Design review of an antibody Fv against TdcF

The target was the putative reactive intermediate deaminase TdcF from Enterobacterales: MESCILFLIVGNEIQWCQLRQNATSELLDHNKSLLVISGQIGMRQDGFVPKEQSQQFSLALDNIRKNVEAQGLSVSDIIKMTFYWGGETLPAEERNLILTPWLQGHQPCMTMVTVKGLARPDLLIEIEAFAEGKIANSDNKYSARS

The starting Fv, numbered sequentially along each chain, was: VH: QVQLQESGPGLVKPSETLSLTCTVSGFSVSDYILHWVRQAPGKGLEWLGVITFSGVTKYNTPFTSRLTISVDTSKNQFSLKLSSVTAADTAVYYCARQGGGAIAHWGQGTLVTVSS VL: EIVLTQSPDFQSVTPKEKVTITCRASQSVGKYFHWYQQKPDQSPKLLIKHATKSVSGIPSRFSGSGSGTDFTLTINSLEAEDAATYYCQQSFSLPYTFGQGTKLEIK

Here is the predicted structure of the unmutated complex.
Amino acid sequence: MESCILFLIVGNEIQWCQLRQNATSELLDHNKSLLVISGQIGMRQDGFVPKEQSQQFSLALDNIRKNVEAQGLSVSDIIKMTFYWGGETLPAEERNLILTPWLQGHQPCMTMVTVKGLARPDLLIEIEAFAEGKIANSDNKYSARS
Amino acid sequence: QVQLQESGPGLVKPSETLSLTCTVSGFSVSDYILHWVRQAPGKGLEWLGVITFSGVTKYNTPFTSRLTISVDTSKNQFSLKLSSVTAADTAVYYCARQGGGAIAHWGQGTLVTVSS
Amino acid sequence: EIVLTQSPDFQSVTPKEKVTITCRASQSVGKYFHWYQQKPDQSPKLLIKHATKSVSGIPSRFSGSGSGTDFTLTINSLEAEDAATYYCQQSFSLPYTFGQGTKLEIK
Repeated sequence: MESCILFLIVGNEIQWCQLRQNATSELLDHNKSLLVISGQIGMRQDGFVPKEQSQQFSLALDNIRKNVEAQGLSVSDIIKMTFYWGGETLPAEERNLILTPWLQGHQPCMTMVTVKGLARPDLLIEIEAFAEGKIANSDNKYSARS
Repeated sequence: QVQLQESGPGLVKPSETLSLTCTVSGFSVSDYILHWVRQAPGKGLEWLGVITFSGVTKYNTPFTSRLTISVDTSKNQFSLKLSSVTAADTAVYYCARQGGGAIAHWGQGTLVTVSS
Repeated sequence: EIVLTQSPDFQSVTPKEKVTITCRASQSVGKYFHWYQQKPDQSPKLLIKHATKSVSGIPSRFSGSGSGTDFTLTINSLEAEDAATYYCQQSFSLPYTFGQGTKLEIK
């Protein structure tokens, strides 16, 4: 039986099998740098926050992608994501309609929780992430092999 | 104001492709989740499919082989193509925009009759 | 797929009466559940979202209740303009599905 060994606690509920797209654990490679990404909200560069939670979710994911790409990494370098849902969550299948294509087969460790509120009442989702990879400026042969 | 308007031929011959366009105003098609729904005369509502901001589509099971939903961001339109139609595809077709997790904004609908 | 079964299929009602329409889902949909009104020759109009949440521009006589599998639309003090067909819909799982409809007519 290869299925359903993963579970998350979201509020008072166990959500397993829905997380088959995530890893249970990830070992860090001491020859790589750890990228820590502050919580990203569903905000455009002009400061606009859409009213729709699904639009905020898509934007927050895009902002995570921009953060990893700014460091020369990609979504496939992400090792952990934490999703903070303000109020009700998107239903699992709608969430996956947005998230699954964004992951492109990558399976980071994931935690999803609902919270009473985020920094502002119009914020409906916040996503933080960690990524691991080699920094291009520090690609010294001797340091990369230690 | 949010508005959606369906357009296309009202009569389609059996075995041909039904093609409809939804022209929207008051929002960008690239910013919202968009739906097609139909209603056969005297019958209930039938969800056909959805397209997301990134162009990902999902279709109702009976239509997966015949239905294509697409977006034209330059014209602020999205469209439906349904191939190999029969009389059973005669219906009023609605385009719609999602809001607050529900199908909140609807076009006025267009009747498409499949007949020889 | 999730089947939604409405009750009744048809109801003839007197103005100012309280009207209830029920919808049962074949499996739990939580609160990812919505009600629509469709008047003759018109497009559907969203009445209630997420089982119980009001929609801007909808008269307060419309209310929704329930969660999980059993849902109710209530019209407090029916008005003549409420003669329409009412549909429930779930957004918990793809494909999205509608109930078969409940037609209300005025006596």

All structures and binding outcomes described here were computed predictions, not measurements.

The first candidate, VH F53->V, was predicted to bind far more weakly than the starting design. The phenylalanine in CDR-H2 had lain against the target's helical residues S54, Q55, S58 and I98. With valine, the complex could not be modelled reliably, so its contacts were unknown, but the smaller side chain probably could not span that surface.

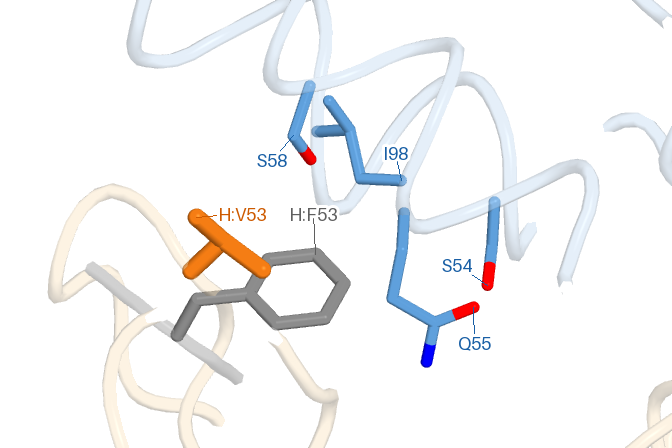
VH F53->V beside target S54, Q55, S58 and I98, with the old side chain in gray, the new one in orange and target residues in blue. Here and below, any dashes link polar atoms that lie close in one sampled model; the text follows the consensus of the predictions, so the two can differ.

Next door, VH S54->L was predicted to bind far more tightly than the start and became the best design so far. Serine had made no lasting contact with the target, whereas leucine rested on target I98. Covering more of that hydrophobic side chain likely outweighed the accompanying loss of packing between VH Y32 and target Q55.

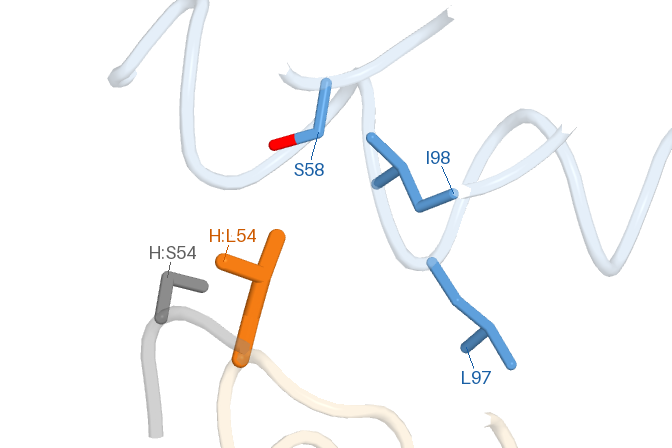
VH S54->L with target S58, L97 and I98.

With VH Q98->R in CDR-H3, the Fv was predicted to bind more weakly, so glutamine stayed. Its hydrogen bond to target E94 became a salt bridge, and arginine also reached target L90 and P91. Elsewhere, VH I33 met target S54, and VL K49 paired with target E88. However, VH K58 left target L97, and hydrogen bonds were lost from the VH G100 backbone to target E52 and from VL Y32 to the backbone of target T89. Accommodating the longer side chain apparently cost more than the new charge pairs returned.

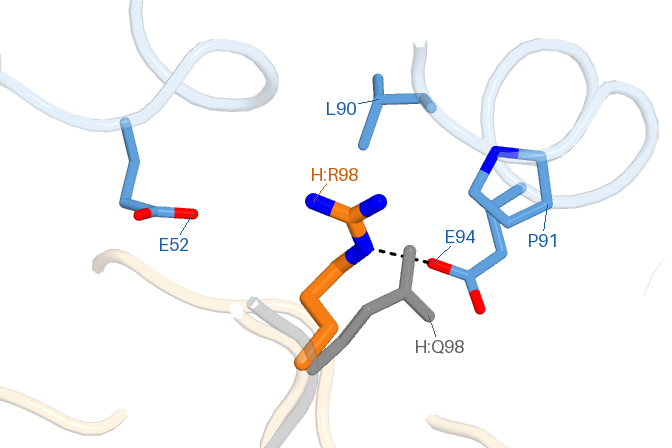
VH Q98->R with target E52, L90, P91 and E94, the earlier binder superimposed on the new pose.

The CDR-H1 replacement VH Y32->T was predicted to bind more weakly than the best design so far and was dropped. Tyrosine had packed against target E52, while threonine only grazed target Q55. Threonine still offered a hydroxyl, which suggested that the ring's reach and surface were what mattered.

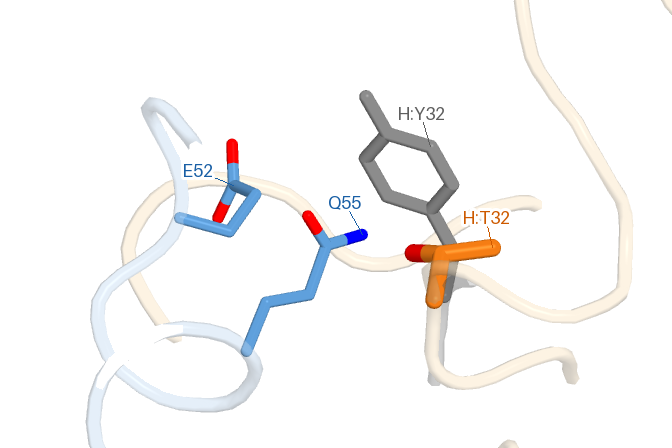
VH Y32->T near target E52 and Q55.

In CDR-L3, VL L94->N gave a candidate predicted to bind far more weakly, and leucine was retained. Leucine had packed against target E93 and hydrogen-bonded to it through the backbone. Asparagine also touched and hydrogen-bonded to E93, and VL S93 gained contact with it. The contacts did not explain so large a drop, although giving up the backbone bond or burying a polar amide may have contributed.

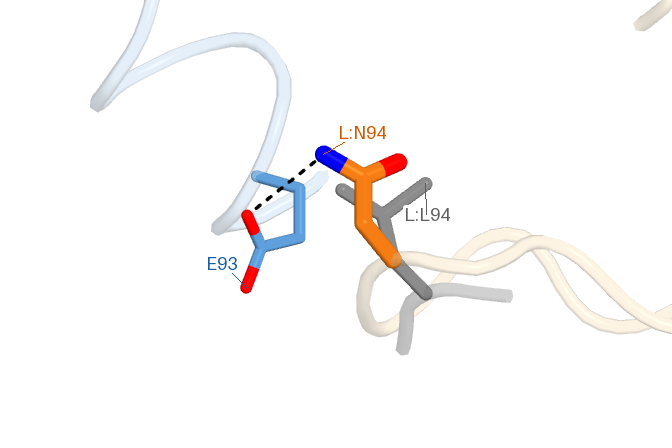
VL L94->N beside target E93.

The candidate carrying VH G99->S in CDR-H3 was predicted to bind more tightly, and the serine was carried forward. Both residues only brushed target E52 in this comparison, leaving the gain without an evident contact behind it. Serine allows fewer backbone conformations than glycine and may have steadied the loop.

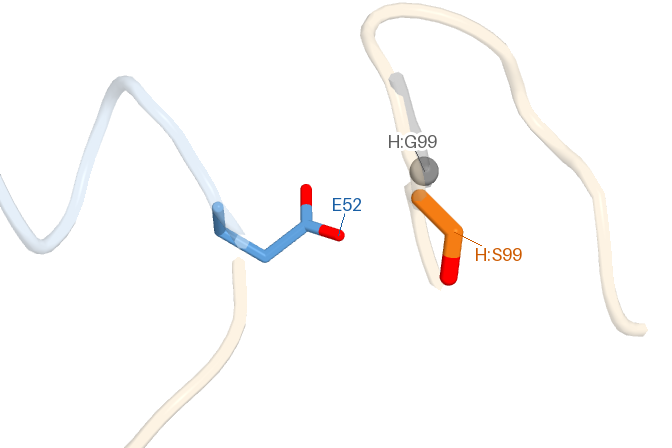
VH G99->S beside target E52.

On that background, VH Y32->S was predicted to bind more weakly and was set aside. The tyrosine's packing against target E52 disappeared, and the new serine held no consistent contact. VH S99 gained a hydrogen bond to target E52, which apparently did not compensate. As with threonine, a small hydroxyl side chain seemed a poor substitute for the ring.

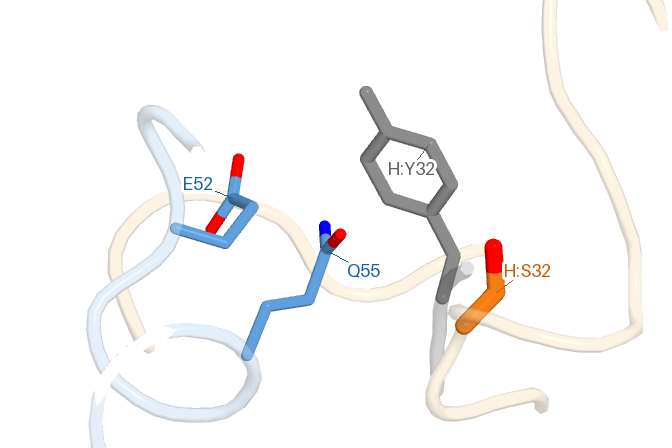
VH Y32->S with target E52 and Q55.

At the adjacent CDR-H1 position, VH I33->F was predicted to bind more tightly and joined the best design so far. Isoleucine had scarcely reached target S54 and E94, whereas phenylalanine pressed against both and against target I98. VL S93 also gained a hydrogen bond to target E93, while VH V56 lost contact with target L97. The larger ring probably filled space left open against the target's helices.

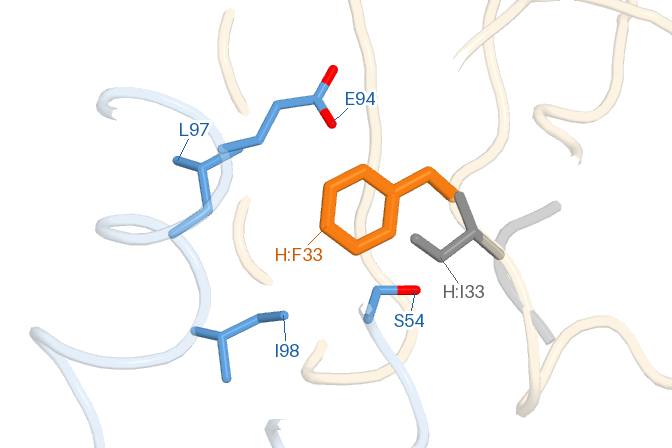
VH I33->F among target S54, E94, L97 and I98.

The Fv with VH F53->P was predicted to bind more weakly, and phenylalanine remained. Proline kept none of the packing against target S54, Q55, S58 and I98, and neighboring VH L54 also came away from I98. Together with the valine result, this pointed to a need for a large side chain here. Proline may additionally have distorted CDR-H2.

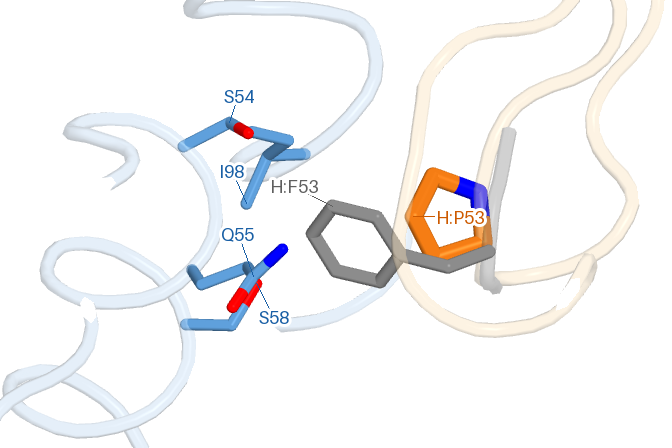
VH F53->P with target S54, Q55, S58 and I98.

VL S91->A in CDR-L3 left predicted binding about the same and was not adopted. Serine and alanine each made only glancing contact with target P91, so the serine hydroxyl appeared to contribute little.

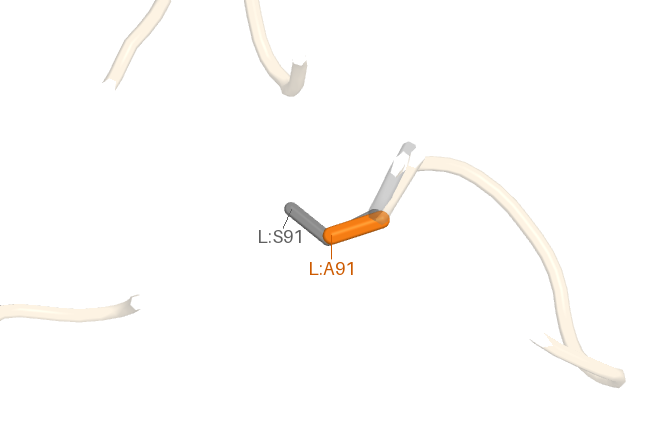
VL S91->A, with no target residue near enough to be drawn.

The combined CDR-L3 candidate VL S91->Y/F92->N/Y96->K was predicted to bind more tightly, and all three replacements were kept. VL Y91 packed against target P91, which serine had hardly reached. VL N92 remained peripheral, skimming target P91 and E93. VL K96 formed a salt bridge with target E94 in place of the tyrosine's hydrogen bond and packing. Elsewhere, VL Y32 gained a hydrogen bond to target T89, VH F33 lost its packing against target E94, and VL S93 lost its bond to target E93. An aromatic ring against proline and a lysine beside glutamate were both plausible benefits, but no replacement was tested alone, so the credit belonged to the set.

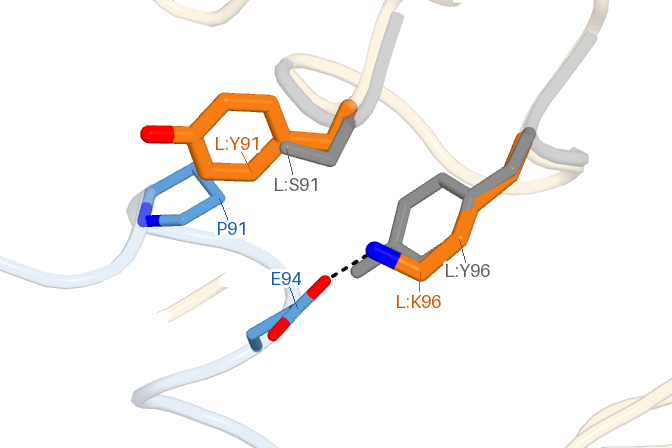
VL S91->Y/Y96->K with target P91 and E94.

Back in CDR-H2, VH T52->Y was predicted to bind more weakly and was discarded. Threonine had sat against target L97. Tyrosine instead hydrogen-bonded to target S58 and met target I98, while VH F33 picked up target E94 and L97. Meanwhile, VH F53 lost its hold on target S54, Q55 and S58, suggesting that the added bulk displaced a more valuable neighbor.

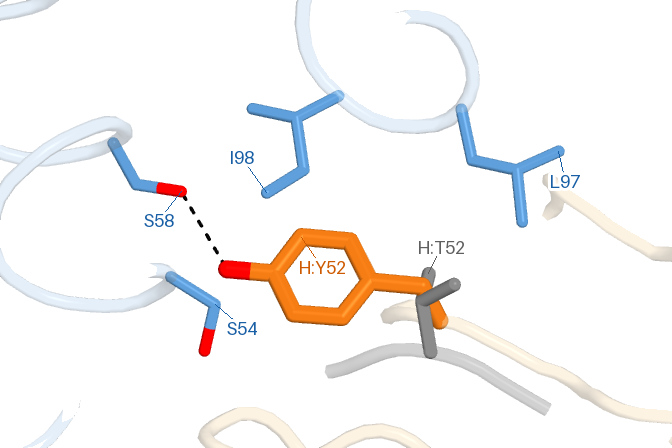
VH T52->Y among target S54, S58, L97 and I98.

The VH F33->W candidate was predicted to bind about as tightly as the best design so far, which kept its phenylalanine. Tryptophan preserved the contacts with target S54 and I98 and added target E94 and L97, but VH F53 lost touch with I98. The gain and the loss may have cancelled.

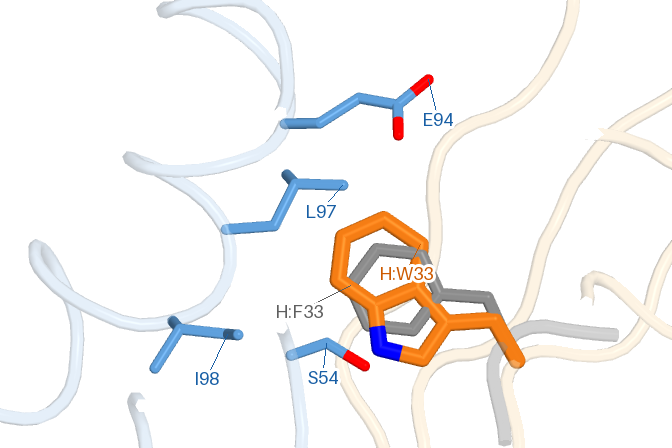
VH F33->W with target S54, E94, L97 and I98.

In CDR-L2, VL K53->N made no appreciable difference to predicted binding, and lysine stayed. Its salt bridge with target E88 became a hydrogen bond, so a neutral polar partner seemed to serve that glutamate about as well as a charged one.

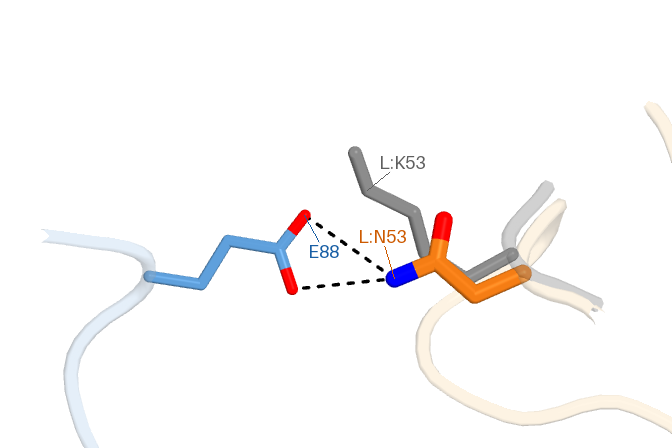
VL K53->N beside target E88.

Predicted binding was essentially unchanged by VH G101->F in CDR-H3, which was not carried forward. Glycine had only just reached target L90, while phenylalanine lay across target Q53, E88, T89 and L90. VH S99 lost its hydrogen bond to target E52, however, which may have offset the added packing.

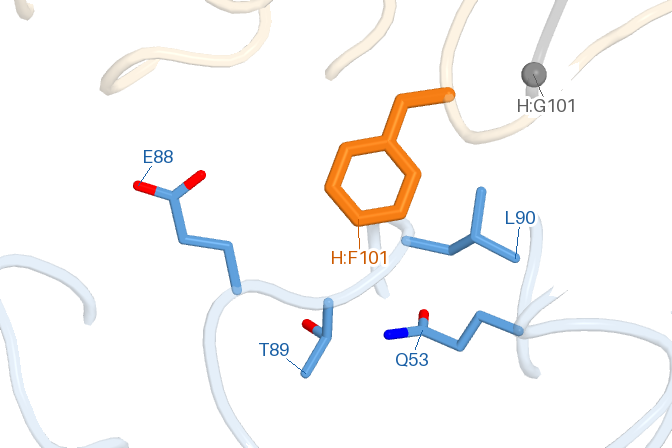
VH G101->F among target Q53, E88, T89 and L90.

The best design overall carried VH I33->F/S54->L/G99->S and VL S91->Y/F92->N/Y96->K. Its interface was modelled with confidence, and it was predicted to bind far more tightly than the start. Its sequence was: VH: QVQLQESGPGLVKPSETLSLTCTVSGFSVSDYFLHWVRQAPGKGLEWLGVITFLGVTKYNTPFTSRLTISVDTSKNQFSLKLSSVTAADTAVYYCARQSGGAIAHWGQGTLVTVSS VL: EIVLTQSPDFQSVTPKEKVTITCRASQSVGKYFHWYQQKPDQSPKLLIKHATKSVSGIPSRFSGSGSGTDFTLTINSLEAEDAATYYCQQYNSLPKTFGQGTKLEIK

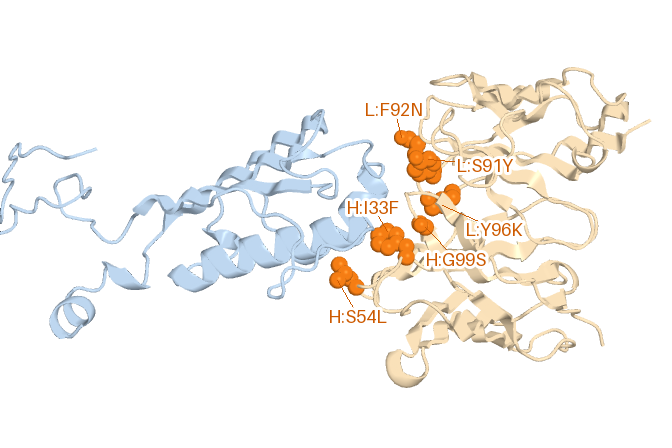
The final complex, with the target in pale blue, the binder in pale orange and side chains that differ from the start as orange spheres.

Taken together, the predictions favored aromatic and hydrophobic cover over the target's helical patch of S54, Q55, S58, L97 and I98. That meant phenylalanine at VH 53, leucine at VH 54 and phenylalanine or tryptophan at VH 33, with a compact threonine at VH 52. On the target's loops, they favored tyrosine at VH 32 against E52, and the best design placed VL Y32 and VL Y91 against the stretch from T89 to P91.

Around the target's glutamates, the favored design had VH S99 and the VH G100 backbone bonded to E52, VL L94 against E93, and VH Q98 and VL K96 engaging E94. VL Y91 and K96 were supported only as a set with VL N92. Either lysine or asparagine at VL 53 suited target E88.

The predictions disfavored small side chains at VH 32 or VH 53, asparagine at VL 94, and enlargements that disturbed established contacts, such as tyrosine at VH 52 or arginine at VH 98. Extra contact alone did not ensure tighter predicted binding, and added bulk tended to help where it reached uncovered target surface while leaving VH F53 and the CDR-H3 hydrogen bonds in place.